The target is a BPL/LPL catalytic domain-containing protein from unclassified Theionarchaea, possibly a single domain of it: MKIRHFQEVTSTNEVAKQYLEDGTVIVAEIQTRGRGRHTRTWHSPRGGLWCSLVIRHDPAPVLNLAVALAVSRAFEKFGLKTQLKWPNDVLVGDRKICGILSETEGDFMIIGVGVNLNNKDFPEEIAGTSFITETGAEIDKMQFLEKVVDAFNSVREQDFLDEYRKYSSTIGSRVMIKNGREITGTAVDVDEKGRLILKLENGKEMKIYSGEVLRLHQL

The starting design is an 86-residue minibinder: MSLERAKKEMIEAYEEFVEDMGPDFNDADKIEFALNSLYDYYFQYADPEEKEELKELKAKLMAKYNKNREKYTTEDVYEILKKIFS

Folding the sequences together gives this model.
Amino acid sequence: MKIRHFQEVTSTNEVAKQYLEDGTVIVAEIQTRGRGRHTRTWHSPRGGLWCSLVIRHDPAPVLNLAVALAVSRAFEKFGLKTQLKWPNDVLVGDRKICGILSETEGDFMIIGVGVNLNNKDFPEEIAGTSFITETGAEIDKMQFLEKVVDAFNSVREQDFLDEYRKYSSTIGSRVMIKNGREITGTAVDVDEKGRLILKLENGKEMKIYSGEVLRLHQL
Amino acid sequence: MSLERAKKEMIEAYEEFVEDMGPDFNDADKIEFALNSLYDYYFQYADPEEKEELKELKAKLMAKYNKNREKYTTEDVYEILKKIFS
């Protein structure tokens, strides 16, 4: 693991494009334009862990699920239970504590990981939380990062999807998938490519590549 | 991901996606959900230069499609995708 630490950047994913070496981790204290999906921003004040993992790898969206699981394992080592929301969120209850966004550059995946740790304030439109909000205690960000990287290196060497399914808040739920259009079904699985398997009311199964997931209330 | 791999995978995924939705969805719903879903997925993993090409391609497809939404079938859009990505 080769850590490159910055005080303030626009986005760790952008900085990572200048450090394309397998096993590099870019860390920033603040991001001024942290990236979220669909051109959204990720609020990145001092106190959180804002990092990017640089990996020599063909595009493999399933590795986003591996990173999410690694973050969940790291939180458990610090006494906080989390759940995994497909495709790239880690939750405590219904509140988001981590978001993941991957990009590619040449032969590399750049996996951006934003973890709310010692930061307390969240934009009102985001149902967010943090380690300090949930536990009342501060956490050593670099110690947490070490646990994430160690867990990720272990998880990616295994068939981790059984463990992912165990912690998923999405699998087993009735959901609406949104991407400009809406489709409703039961999320029944994830596959080896990291796609969500959605069972429609007509009994057919679809492989969902992307979209915003909204859990529907059961009646 | 190389542009050629992305093109091949998008064509295959579109066909599978439309078939999986089945008869309970009209063609417009199938086309739009598939194109939006596949665009989001492949745009995320495209190289920077290819991202601009994909953006322009989506804009051209949606402009043509939206002008005559009721006229296009899922097969019509499939043929357009194959032609553009060949």

The site has two parts. One runs along the target's strands and loops from Ile177 to Ser210, mixing greasy side chains such as Ile183, Met206 and Tyr209 with the charges of Arg181 and Lys207. The other lies around Pro59, Pro61, Ser102 and Thr104. The binder's second helix spans both, with its first helix alongside. Every structure here is a computed model, and every binding outcome is a prediction drawn from such models, with nothing measured. Each variant is built from, and compared with, the best design so far, called the incumbent.

What happens with E16H in the binder's first helix and F33I in its second? Predicted affinity falls sharply. In the incumbent, Glu16 forms a salt bridge with the target's Lys207, and Phe33 rests against the target's Ile177, Asn179, Arg181 and Ile183. Histidine is mostly uncharged, while isoleucine is shorter than phenylalanine and branches close to the backbone. Either change could be costly, but the variant has no reliable docked position to show which.

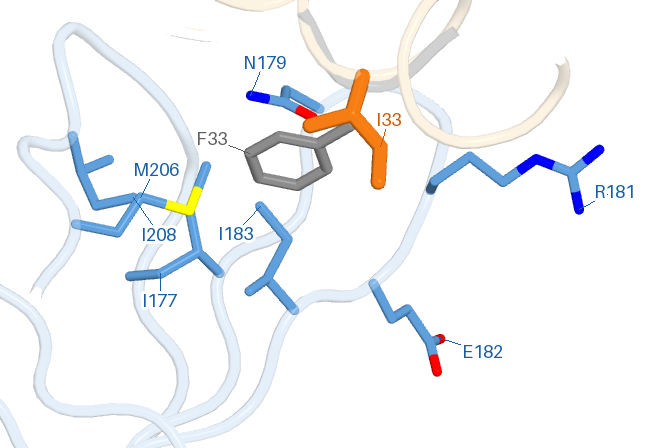
F33I near the target's Ile177, Asn179, Arg181 and Ile183, with the old side chain in gray, the new one in orange and target residues in blue. In every panel, a dashed line is a polar contact in that particular model; the text counts only contacts that most of the models share.

How does Y72L, in a binder loop, fare? It is predicted to be deleterious. Neither the tyrosine nor the leucine keeps up any contact with the target, so the interface does not explain the result. The ring may help support the binder's own fold.

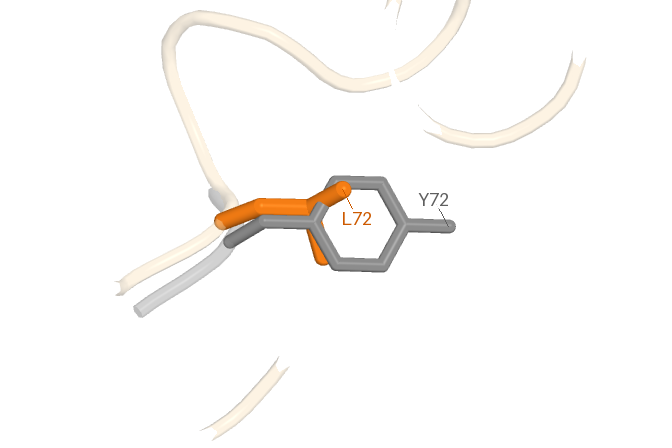
Y72L, with no target residue close enough to be drawn.

What about E19W in the first helix together with Y45K in the second? The predicted effect is strongly negative, and the binder no longer settles into a trustworthy pose. Its Glu19 only grazes the target's Lys204, but its Tyr45 lies against Pro59, Pro61, Ser102 and Thr104 and hydrogen-bonds to Asn64. Aromatic rings stack well on prolines, which a flexible, charged lysine does poorly. That makes Y45K the likelier cause, although the tryptophan cannot be cleared.

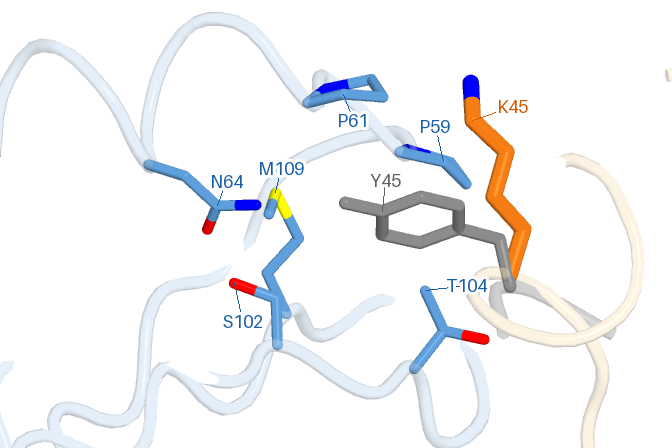
Y45K, with the variant laid onto the earlier design's pose, near the target's Pro59, Pro61, Asn64 and Thr104.

Can the second helix take L38F and Y42V? The modelled interaction gets weaker. Phe38 meets the target's Tyr209 as Leu38 did, while Val42 gives up the tyrosine's faint touch on that same residue. Elsewhere, the binder's Asp40 gains a hydrogen bond to Asn179 and its Glu70 a salt bridge to Arg181, yet the variant still loses. A poorer fit around Tyr209 is possible, but the contacts give no clear cause.

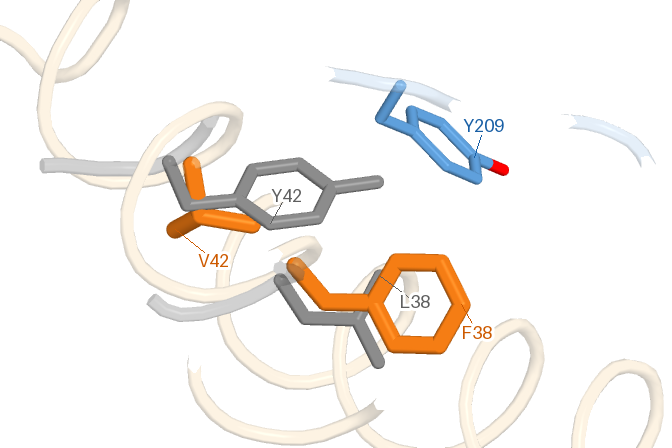
L38F and Y42V beside the target's Tyr209.

What does Y41I do, in that same helix? It is predicted to diminish binding severely, and no dependable pose remains. The binder's Tyr41 touches both Pro61 and Tyr209 of the target, linking the two parts of the site. Isoleucine is hydrophobic too, so greasiness alone seems insufficient, and the ring's reach and flat shape probably matter.

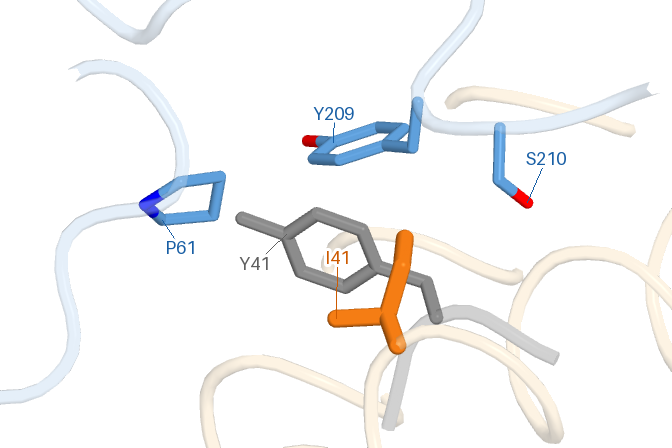
Y41I among the target's Pro61, Tyr209 and Ser210.

Does A46L, in the loop just after the second helix, make a difference? Predicted affinity rises, and this variant becomes the incumbent. Leucine only brushes the target's Thr104, as alanine did, but the binder's neighbouring Asp47 gains a hydrogen bond to the backbone of Gly106. The benefit looks indirect, perhaps because the larger side chain steadies the loop.

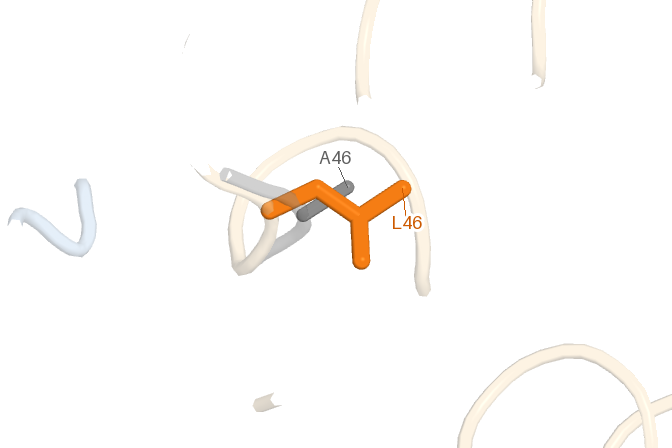
A46L, with no target residue near enough to appear.

How does Y41A compare with the new incumbent? The predicted effect is negative. Alanine still touches the target's Tyr209 but no longer reaches Pro61. The binder also loses hydrogen bonds from Asp24 to Asn202 and from Asp40 to His38, along with Phe25's contact with Leu200, which suggests that the ring helps seat the whole binder. A pose survives here where it did not with isoleucine, possibly because alanine suits a helix better, though the two were tried on different incumbents.

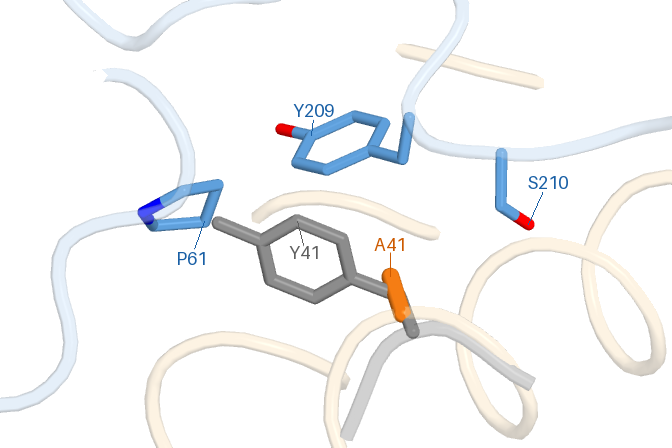
Y41A near the target's Pro61, Tyr209 and Ser210.

What comes of pairing F33L with L38I in the second helix? The pair is predicted to be beneficial, and both changes are carried forward. Leu33 keeps the target's Arg181 and Ile183 and adds Glu182, while letting go of Ile177 and Asn179. Ile38 stays against Tyr209. Nearby, the binder's Phe17 now reaches Ile208, and its Ser37 side chain hydrogen-bonds to the backbone of Tyr209 and Ser210. The helix may be sitting more snugly, though neither change can claim the credit alone. Position 33 evidently does not need an aromatic ring.

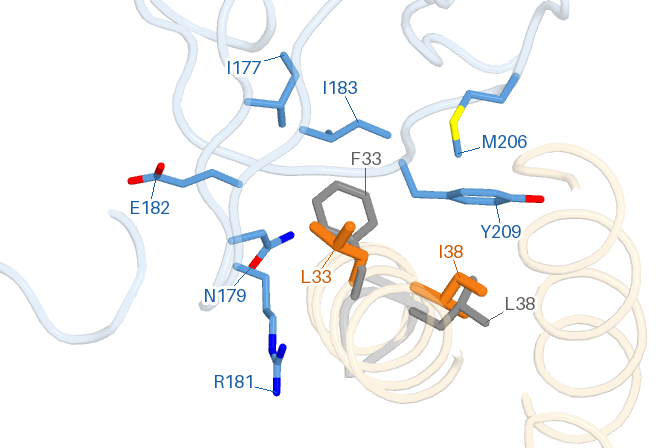
F33L and L38I with the target's Arg181, Glu182, Ile183 and Tyr209.

And Y41Q, combined with R69W in a binder loop? Predicted affinity drops steeply, leaving no credible docked arrangement. By now the binder's Tyr41 contacts the target's Pro61, Arg195 and Tyr209 and hydrogen-bonds to the backbone of Lys193. Glutamine can form hydrogen bonds but lacks the ring's broad face. R69W removes a positive charge close to the target's Arg181, which might be expected to help, but its effect cannot be separated out. The result fits the earlier losses at position 41.

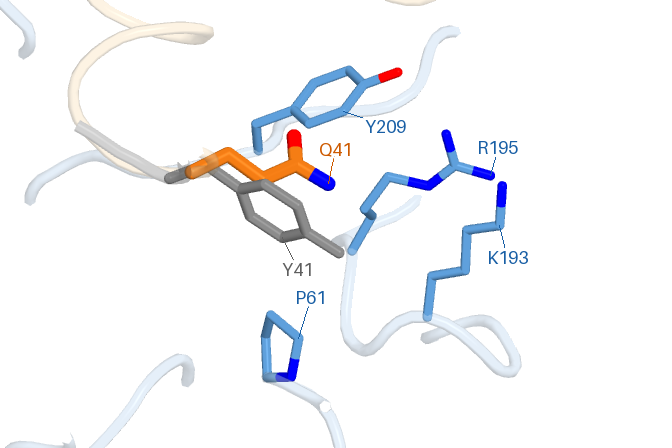
Y41Q, with the variant laid onto the earlier design's pose, near the target's Pro61, Lys193, Arg195 and Tyr209.

What if the second helix carries E32V and Y42M? The modelled interaction gets much weaker. Val32 touches the target's Gly180 and Arg181 but cannot replace the glutamate's salt bridge to that arginine. Met42 loses the contact that Tyr42 makes with Tyr209, and the binder's Phe17 and Tyr41 slip away from Ile208 and Arg195, respectively. The lost charge pair and the lost ring could both contribute.

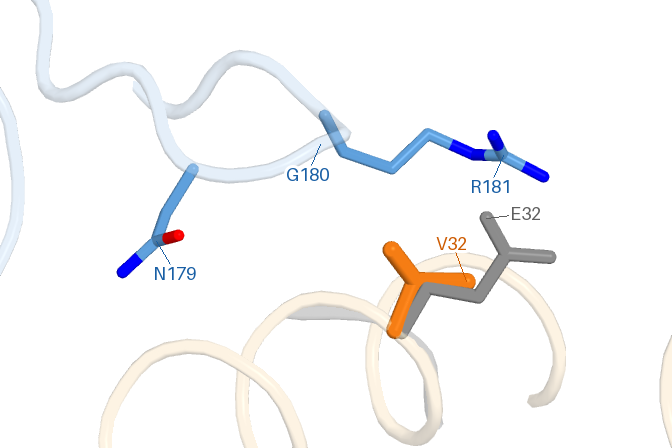
E32V beside the target's Asn179, Gly180 and Arg181.

How much does S37A, midway along the second helix, matter? It is predicted to be strongly deleterious. The binder's backbone hydrogen bond to Ser210 remains, but the side-chain bonds to the backbone of the target's Tyr209 and Ser210 vanish with the hydroxyl. The binder also loses the contacts of Phe17 with Ile208 and of Ile38 with Tyr209, plus Tyr41's bond to Lys193. A polar group here appears to pin the helix to the target's main chain.

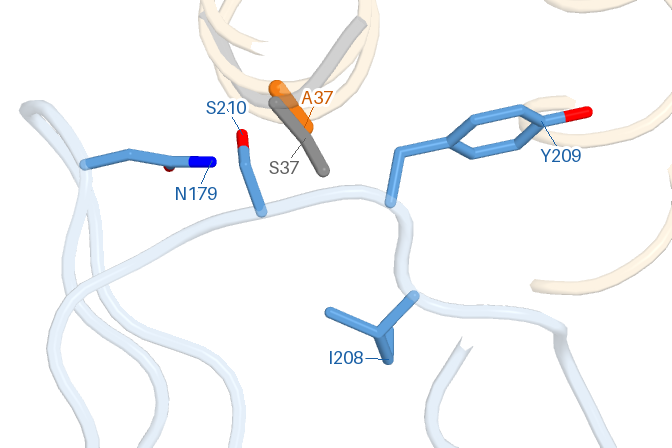
S37A next to the target's Ile208, Tyr209 and Ser210.

What about S37Y, along with A28E earlier in the helix? The predicted effect is again large and negative, despite many new contacts. Glu28 forms a salt bridge with the target's Arg181, which alanine only skimmed. Tyr37 lies against Ile177, Asn179, Ile183 and Ser210, and its hydroxyl bonds to the backbone of Ile177 and Arg181 instead of Tyr209 and Ser210. Meanwhile the binder's Phe17 loses Ile208, and its Tyr41 loses Lys193 and Arg195. The bulky ring may push the helix out of place, although A28E is not tested alone.

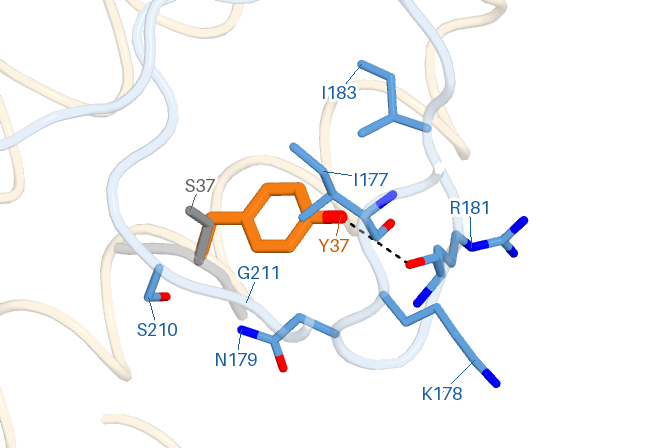
S37Y among the target's Ile177, Asn179, Arg181, Ile183 and Ser210.

How do Y45W and, in the following loop, D47S fare together? They are predicted to diminish binding. Trp45 keeps the target's Pro59, Pro61 and Ser102 and extends to Thr104 and Met109, but loses the hydrogen bond to Asn64. Ser47 drops the aspartate's bond to the backbone of Gly106, and the binder's Tyr41 parts from Arg195. The larger ring does not make up for these losses, and either change may be responsible.

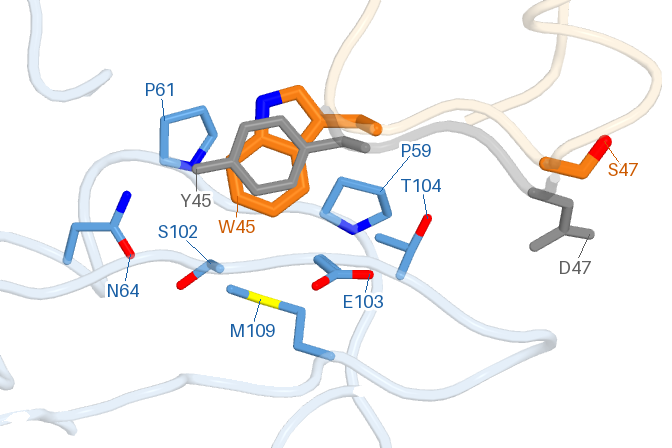
Y45W and D47S, with the target's Pro59, Pro61, Asn64, Thr104 and Met109.

What does Y45F do on its own? It is predicted to be neutral, so the incumbent stays. Phenylalanine retains the target's Pro59 and Pro61 and the backbone bond to Thr104, while giving up Ser102 and the hydrogen bond to Asn64. The binder's Gln44 adds a backbone bond to Thr104. The ring against the prolines seems to matter more than the hydroxyl, so the missing Asn64 bond is an unlikely sole cause of the tryptophan variant's decline.

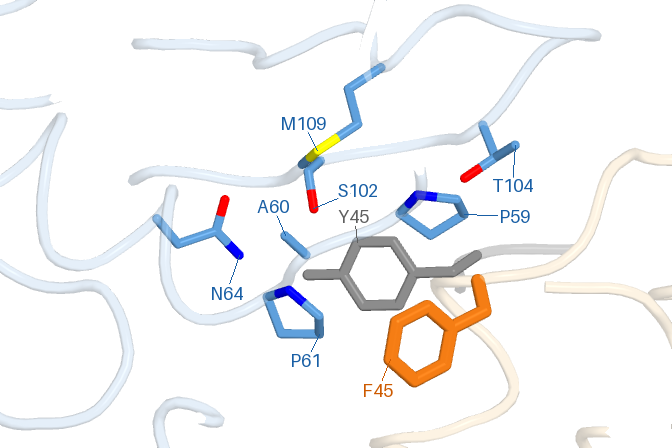
Y45F near the target's Pro59, Pro61, Asn64 and Thr104.

Back at position 37, what does S37Q bring? It is predicted to boost binding, and the variant becomes the incumbent. Glutamine preserves the hydrogen bonds to the backbone of the target's Tyr209 and Ser210, adds one to that of Lys207, and lies along Ile208 and Tyr209. In the binder's first helix, Glu16 gains a salt bridge to Arg195 and Asp20 one to Lys207, although some packing by Phe17, Asp20 and Phe25 is lost. Unlike alanine or tyrosine, this flexible polar side chain keeps serine's bonds and extends them, which plausibly explains the gain.

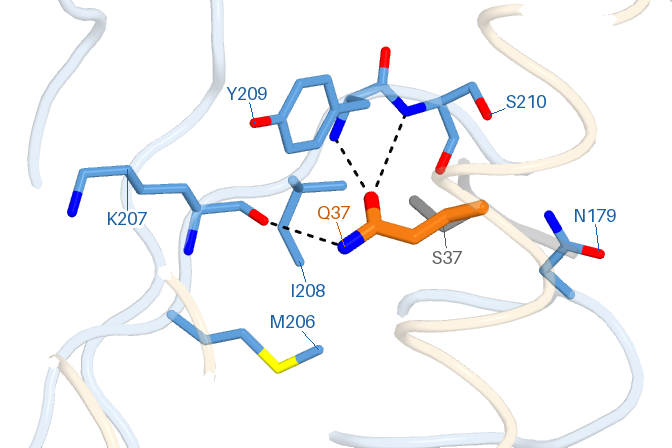
S37Q alongside the target's Lys207, Ile208, Tyr209 and Ser210.

What happens when A34Q arrives a helical turn away and Q37S restores the serine? The modelled interaction gets stronger, and both changes are kept. Ala34 hardly reached the target's Met206, whereas Gln34 rests against it and takes over the hydrogen bond to the backbone of Lys207. Ser37 still bonds to Tyr209 and Ser210, and the binder's Lys30 gains contact with Met206 and its Tyr45 with Pro61. Since this variant differs from the earlier Ser37 incumbent only by A34Q, that change accounts for the gain over it. Sharing the backbone bonds between two positions seems to work better than relying on one.

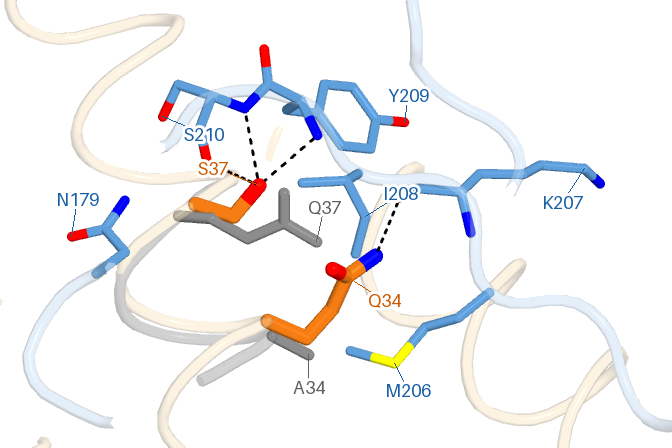
Q37S and A34Q beside the target's Met206, Lys207, Tyr209 and Ser210.

This last variant is the best overall. It carries F33L, A34Q, L38I and A46L, has a confidently modelled interface, and is predicted to bind far better than the start: MSLERAKKEMIEAYEEFVEDMGPDFNDADKIELQLNSIYDYYFQYLDPEEKEELKELKAKLMAKYNKNREKYTTEDVYEILKKIFS

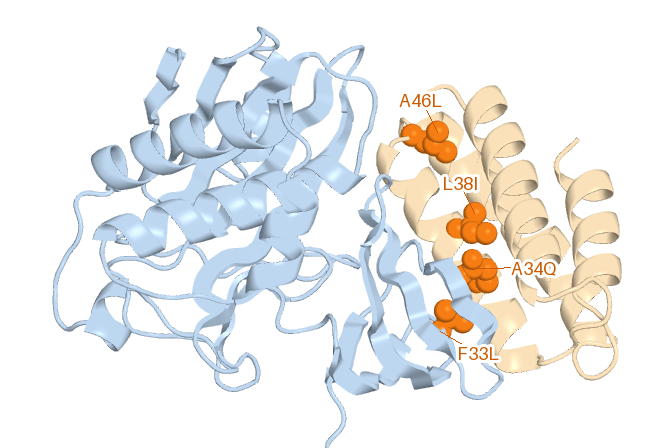
The final complex, with the target in pale blue, the binder in pale orange and the side chains that differ from the start as orange spheres.

For this target, the predictions favor a helix that hydrogen-bonds to the exposed backbone from Lys207 to Ser210, best achieved here with the binder's Gln34 and Ser37. They favor tyrosine at binder position 41, bridging the target's Pro61 and Tyr209, and tyrosine or phenylalanine at 45, against Pro59 and Pro61. Leu33 near the target's Ile183 and Ile38 against Tyr209 do well as a pair, and leucine at 46 seems to help indirectly. The best design also keeps acidic side chains at 16, 20, 29 and 32, facing the target's Arg195, Lys207 and Arg181, though none is tested alone. The predictions argue against removing the ring at 41 or the polar group at 37 and, less certainly, against a bulky ring at 37, lysine or tryptophan at 45, and replacing Tyr42. Even the binder's Tyr72, away from the interface, is better kept than swapped for leucine. Extra contacts alone are no sign of progress, especially when they displace the backbone bonds and aromatic packing that appear to hold the helix in place.